Student: The target is a DUF4912 domain-containing protein from Bacillota.

Target sequence: MAVKPQGLLNRETLPEYYEEDRLVLLPRDPYSLFAYWEISVSTREHIRESWGEDIWRSSFPVLRICKHRWSRQGTIDNVTDINLKHGANNWYVHVNSPDHFYHAELGWRRPEGTFFSLLCSNLVRTPRDSISDLIDENWQLPDWKSRKLFRRISVYHLSSPELIRRLQK

Starting binder: SDEDYAKTVMYYFIEGSFSNALLTTENYAKFIGAKGAKKALEALYELVKKHAGEEDKEEFEYFEKFYNEAMKIIEEELQQ

The predicted pose of the binder on its target:
Amino acid sequence: MAVKPQGLLNRETLPEYYEEDRLVLLPRDPYSLFAYWEISVSTREHIRESWGEDIWRSSFPVLRICKHRWSRQGTIDNVTDINLKHGANNWYVHVNSPDHFYHAELGWRRPEGTFFSLLCSNLVRTPRDSISDLIDENWQLPDWKSRKLFRRISVYHLSSPELIRRLQK
Amino acid sequence: SDEDYAKTVMYYFIEGSFSNALLTTENYAKFIGAKGAKKALEALYELVKKHAGEEDKEEFEYFEKFYNEAMKIIEEELQQ
């Protein structure tokens, strides 16, 4: 079966919809992420042709969430598989750890139980759910007092209609 | 959503992670939508400006620096 990404990447054909295939992971809050993806019709048809109709119909889409160990990208602490609805192109992902690194893989669970990974996302760190004494080395905050304004706004506006009203104009 | 983007920027600012706020801006504008990113960032700017008092001047100017850099990223995406 030459449908794995490495097999597809070695083909000598003209570019197809594969260059449009992407999986993007974005932070949402300290305990959630947002996943967005696009899989071209060409890619879906190629996989269907390579696997055959019976295997394709019996496979279902999965979003695999990979939690990294705190200090090290590439060292996986935990893996969670999410069964997706057919046709979905995005998902709100609940996670249990702020200030942790995550990436995702998108693919299919085949009928024999194998996970076929088609796309791998960027790396994302969930924000902290509390104030940190750490200073961003690439961007200097004046001091710990400089975050007082944003704490005040956060207390009042996260449930406030004011932000929503401004977004609607 | 555009609201979620604005809230995420606030979370990163509270923790002092300006670089992550800019990276999030770039990825959101590029992959979700630059027009929505612009609206959300402008709405956040006005909200922060309304609540900034005189004692907040230094923090607000720091946020304005972020706003200008983030808007530059967003405007570049709008030209594509």

Every structure here, and every gain, loss or lack of change, is computed rather than measured.

The first candidate makes the binder mutations Phe13→Leu, Ile14→Ala, Glu15→Ser and His51→Glu. On the target, Phe150 meets the first two original residues, Arg125 and Arg128 form salt bridges with the glutamate, and Arg152 and Ile153 contact the histidine. What happens?

Tutor: Predicted affinity decreases sharply, and no reliable pose emerges. Lost salt bridges and packing could both contribute. The starting binder remains our template, the best design so far.

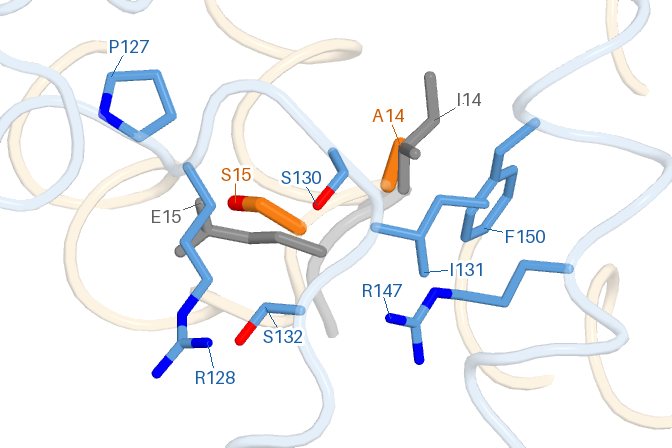
Glu15→Ser and Ile14→Ala near target Arg128 and Phe150, with old side chains gray, new ones orange and target residues blue. The close-ups each come from a single predicted structure, whose polar contacts are dashed; only those that persist from model to model count as bonds in the text.

Student: Next come Tyr11→Phe, Val48→Thr, Lys50→Gly and Ala52→Gly. Tyr11 touches target Asp29, Pro30 and Pro127, Val48 and Ala52 meet target Leu149, and Lys50 pairs with target Glu162.

Tutor: This ranks lower. Phe11 and Thr48 keep the old contacts, but the salt bridge disappears and Gly52 only grazes the target. Glycine may also loosen the third helix.

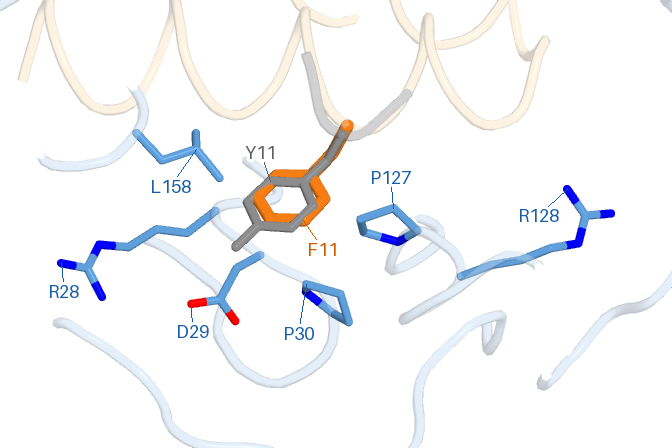
Tyr11→Phe beside target Asp29, Pro30 and Pro127.

Student: What about Lys7→Leu, Ile14→Leu, Glu55→Asp and Asp56→Glu? Lys7 hydrogen-bonds to target Leu158's backbone, Ile14 meets target Phe150, Asp56 pairs with target Arg152, and Glu55 has no steady partner.

Tutor: The candidate comes out behind. Its placement is uncertain, so the contacts cannot say why.

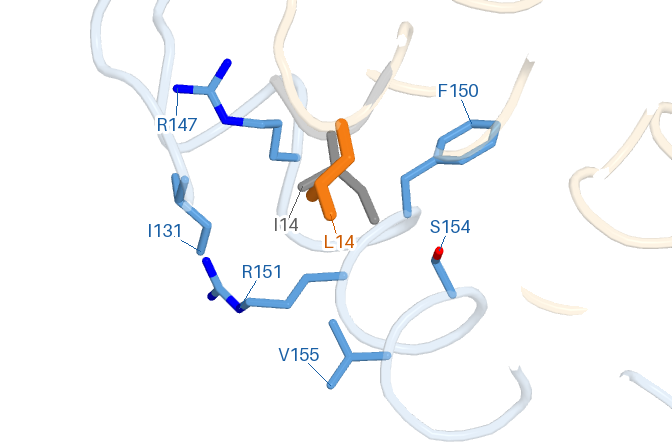
Ile14→Leu near target Phe150 and Arg151.

Student: And Ala6→Val, where the first helix just brushes target Leu163?

Tutor: It ranks far lower, without a dependable pose. Such a marginal contact does not explain the drop.

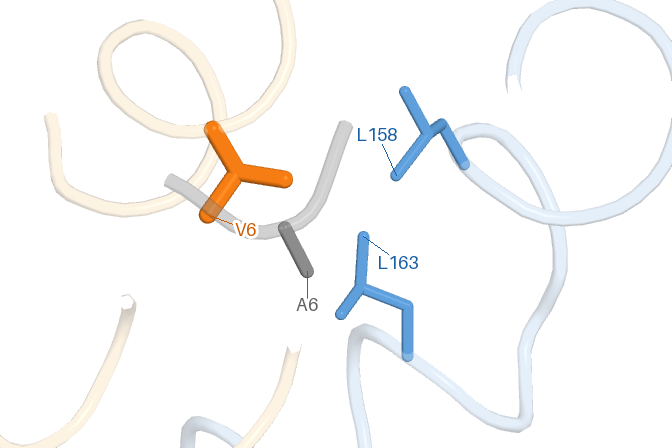
Ala6→Val near target Leu158 and Leu163.

Student: Binder Asp2 lightly touches target Leu167. What does Asp2→Asn do?

Tutor: Predicted affinity increases, and this becomes the template. Asn2 has no steady contact, but binder Tyr28 now meets target Leu26 and hydrogen-bonds to target Pro27's backbone, while binder Lys7 loses target Leu158. The benefit may be indirect.

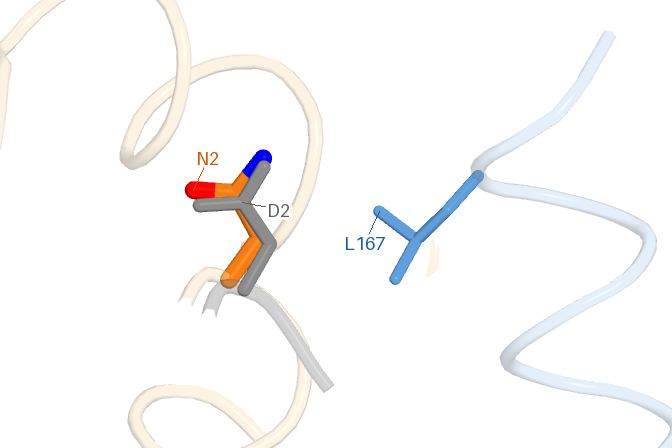
Asp2→Asn near target Leu167.

Student: In the second helix, Phe31 rests against target Arg22 and Val24. How does Phe31→Ser fare?

Tutor: It comes out far behind and cannot be placed with confidence. Small, polar serine probably cannot cover the surface that the ring buries.

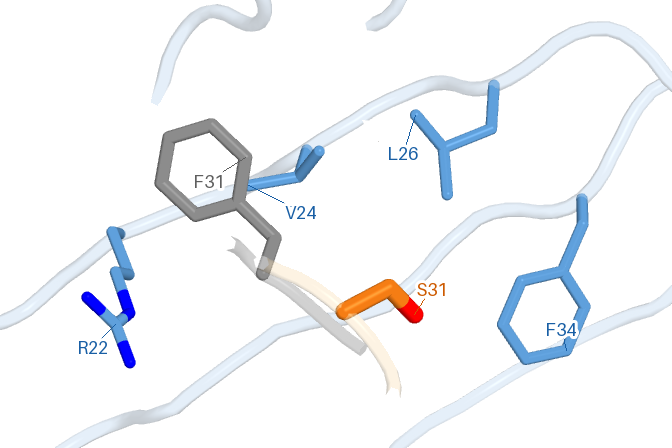
Phe31→Ser, overlaid on the template's pose, near target Arg22 and Val24.

Student: On the same helix, Asn27 lies against target Leu26. What about Asn27→Leu?

Tutor: That ranks higher and is carried forward. Leu27 keeps the same partner, and a hydrocarbon side chain likely suits the target's leucine better than a polar amide does.

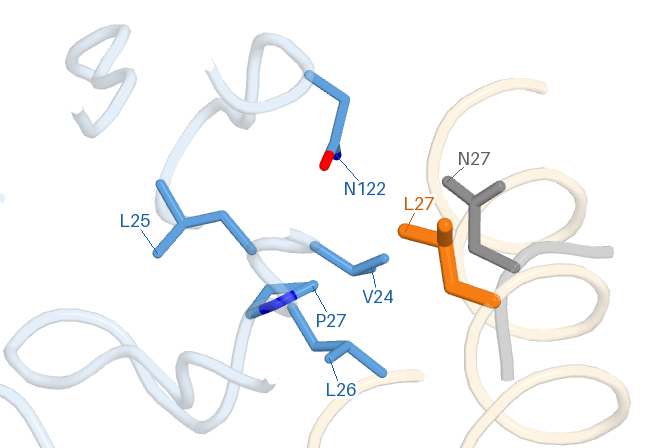
Asn27→Leu beside target Leu26.

Student: Then Tyr11→Arg, replacing the ring that sits among target Asp29, Pro30 and Pro127?

Tutor: There is a large decrease in predicted affinity. Of those partners, arginine retains only Pro127. A flat ring seems to fit between the prolines better than a flexible, charged chain, even with an aspartate nearby.

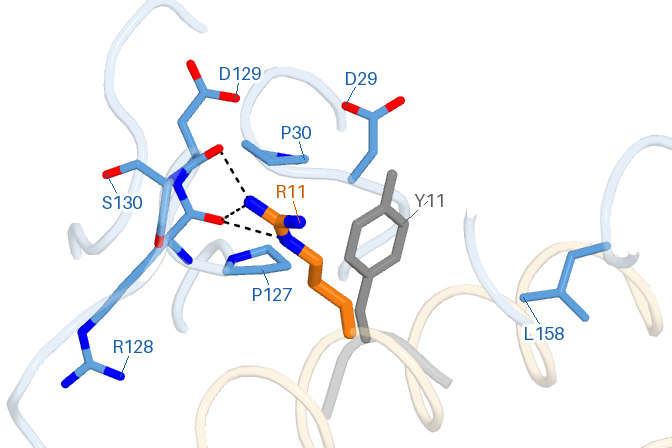
Tyr11→Arg near target Asp29, Pro30 and Pro127.

Student: Now Asp4→Glu, Lys30→Thr, Ala52→Asn and Glu59→Gln. Asp4 pairs with target Arg28, Lys30 lacks a steady partner, Ala52 touches target Leu149, and Glu59 hydrogen-bonds to the target backbone from Lys148 to Phe150.

Tutor: Together they rank much lower. Gln59 trades those bonds for one to target Lys145's backbone, Asn52 shifts to target Ile153, and Glu4 adds target Tyr92. A carboxylate may suit that backbone stretch better than an amide, but its effect is not isolated.

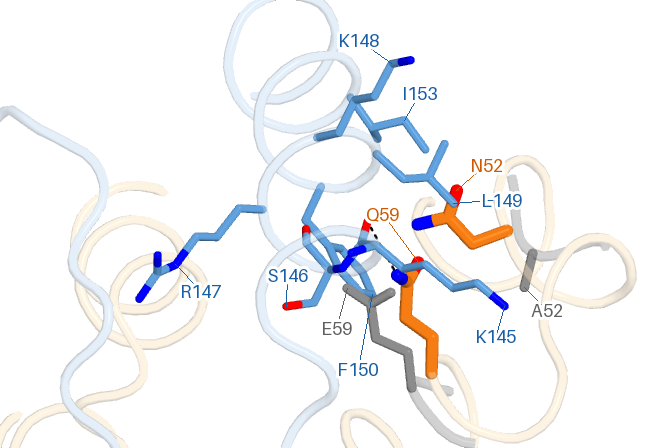
Glu59→Gln and Ala52→Asn near target Lys145, Leu149, Phe150 and Ile153.

Student: What of Asp4→Glu alone, at that salt bridge with target Arg28?

Tutor: It too falls far behind in the prediction. Glu4 keeps the bridge and hydrogen-bonds to target Tyr92, yet binder Thr24 and Tyr28 lose their contacts with target Pro27. The extra length may nudge the second helix out of place.

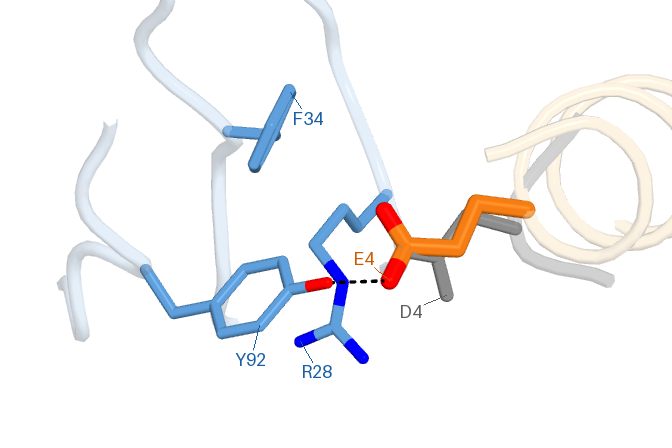
Asp4→Glu beside target Arg28 and Tyr92.

Student: Binder Tyr12 contacts target Pro27 and Pro127 and hydrogen-bonds to target Arg125's backbone. What follows from Tyr12→Arg?

Tutor: Predicted affinity decreases steeply, leaving no trustworthy pose. Losing the ring and putting a positive charge near the target's arginine are both plausible causes.

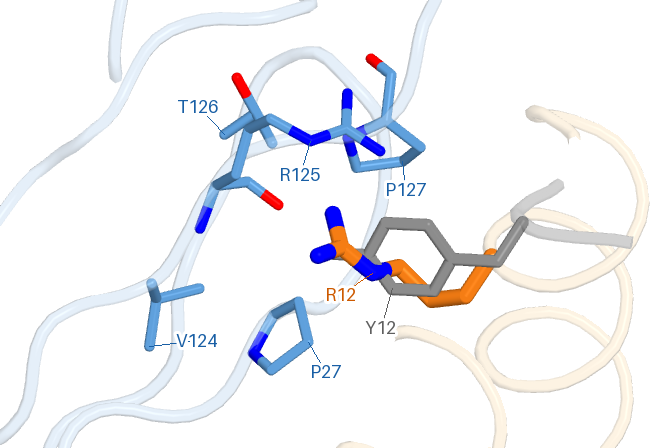
Tyr12→Arg, overlaid on the template's pose, near target Pro27, Arg125 and Pro127.

Student: Consider Glu3→Leu, Ala6→Val, Leu23→Glu and Val48→Ile. Glu3 meets target Ile164 and Leu167, Ala6 meets target Leu163, Leu23 has no steady partner, and Val48 touches target Leu149, Phe150 and Ile153.

Tutor: This candidate comes out ahead and becomes the template. Leu3 lies against target Leu167, and Ile48 against target Leu149 and Ile153, while Val6 and Glu23 make only glancing contacts. Binder Tyr11, Ile14 and Asn20 gain target Ile131, Arg151 and Arg125, respectively. Better nonpolar packing may help, though no single mutation can take the credit. Ala6→Val, costly alone earlier, is tolerated in this setting.

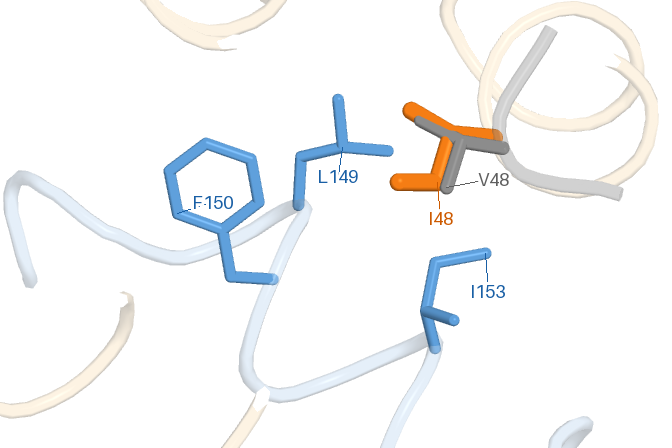
Val48→Ile near target Leu149, Phe150 and Ile153.

Student: How about Phe60→Leu, where the fourth helix skims target Leu149?

Tutor: Predicted affinity is essentially unchanged, so the template stays. Leucine makes the same faint contact, suggesting that the ring adds little there.

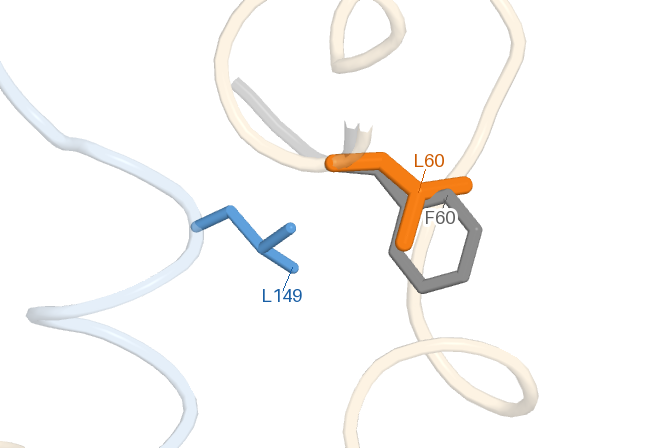
Phe60→Leu near target Leu149.

Student: Binder Asn2 now rests against target Leu167. What does Asn2→Asp give?

Tutor: It ranks lower. Asp2 hardly reaches that leucine, binder Tyr11 loses target Ile131, and binder Tyr28 loses its bond to the target backbone. Both directions of this swap favor the neutral amide, perhaps through how the binder sits.

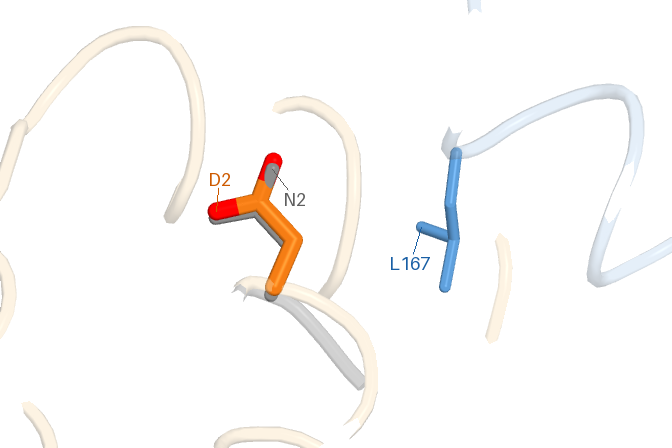
Asn2→Asp near target Leu167.

Student: And Leu3→Tyr, replacing another neighbor of target Leu167?

Tutor: The two rank about level, and Leu3 stays. Tyrosine touches target Ile164 and Leu167, so this patch seems to accept either side chain.

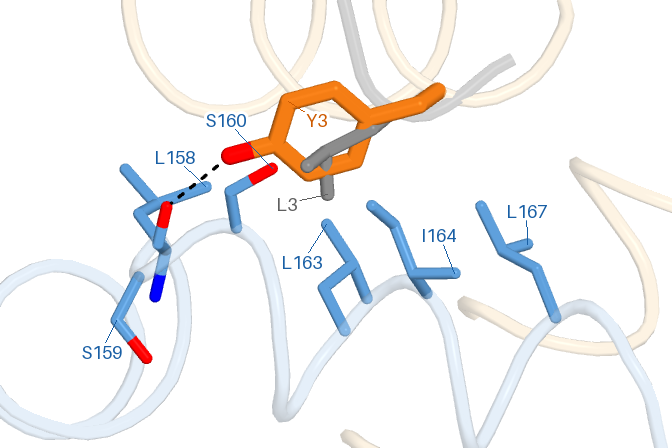
Leu3→Tyr beside target Ile164 and Leu167.

Student: Next are Val6→Met, Glu26→Lys, Lys39→His and Ile48→Asp. Val6 brushes target Leu167, Glu26 has no steady partner, Lys39 hydrogen-bonds to target Arg166's backbone, and Ile48 meets target Leu149 and Ile153.

Tutor: Predicted affinity decreases greatly. The pose shifts, and although Asp48 pairs with target Arg152 and Met6 gains packing, binder Met10 and Phe13 lose target Phe150. Charge in a hydrophobic patch is a likely culprit, though the other mutations may contribute.

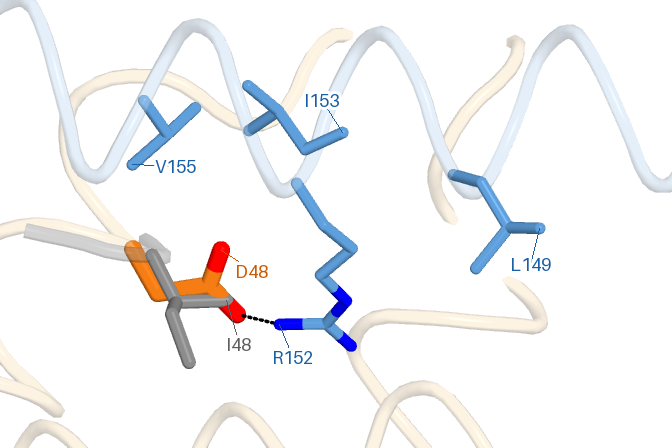
Ile48→Asp near target Leu149, Arg152 and Ile153.

Student: What about Glu15→Asp, Lys30→Tyr, His51→Trp and Asp56→Gln? Glu15 pairs with target Arg125 and bonds to target Arg128's backbone. Lys30 lacks a steady partner, His51 contacts target Arg152, Ile153 and His157, and Asp56 pairs with target Arg152.

Tutor: The candidate ranks far lower. Asp15 pairs with target Arg125 and Arg128 but loses the backbone bond, Trp51 keeps only target Ile153, and Gln56 forfeits its salt bridge. These losses may outweigh Tyr30's new hydrogen bond to target Arg22.

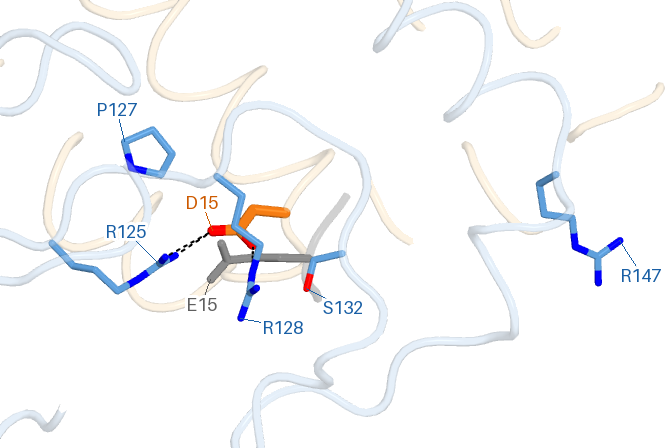
Glu15→Asp beside target Arg125 and Arg128.

Student: Binder Ile14 lies against target Ser130, Phe150 and Arg151. How does Ile14→Arg do?

Tutor: It comes out neither ahead nor behind, and is not kept. Arg14 hydrogen-bonds to target Ser130 and touches target Ser154, which may offset the lost packing.

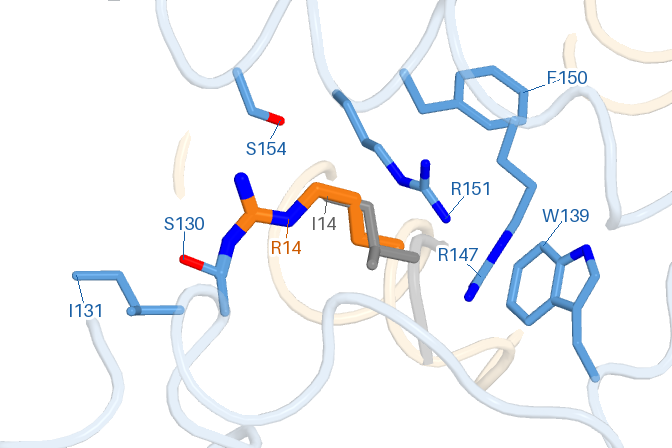
Ile14→Arg near target Ser130, Phe150 and Ser154.

Student: Which design is best overall?

Tutor: The template carrying Asp2→Asn, Glu3→Leu, Ala6→Val, Leu23→Glu, Asn27→Leu and Val48→Ile. It ranks far higher than the start, with a confidently predicted interface.

Final binder: SNLDYVKTVMYYFIEGSFSNALETTELYAKFIGAKGAKKALEALYELIKKHAGEEDKEEFEYFEKFYNEAMKIIEEELQQ

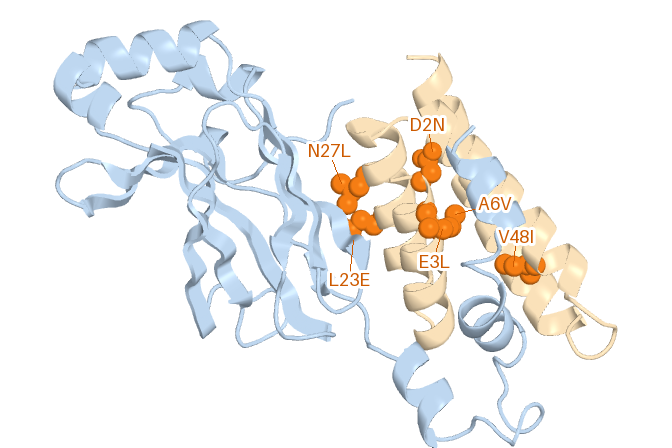
The final complex, with the target pale blue, the binder pale orange and side chains that differ from the start as orange spheres.

Student: So what does this target want from a binder?

Tutor: The predictions favor aromatic rings at binder positions 11 and 12, against the target's prolines, and at 31, against target Arg22 and Val24. They prefer leucine at 27 beside target Leu26, short aspartate at 4 for target Arg28, and neutral asparagine at 2.

Less certainly, since the evidence comes from combined mutations, they favor hydrophobic side chains at 13 and 48 around target Leu149, Phe150 and Ile153, and acidic ones at 15, 56 and 59 for the target's arginines and backbone. Positions 3, 14 and 60 allow some variation.

They argue against arginine at 11 or 12, serine at 31, a longer acid at 4 and, probably, charge at 48. An added hydrogen bond or salt bridge need not raise predicted affinity when existing contacts are lost with it.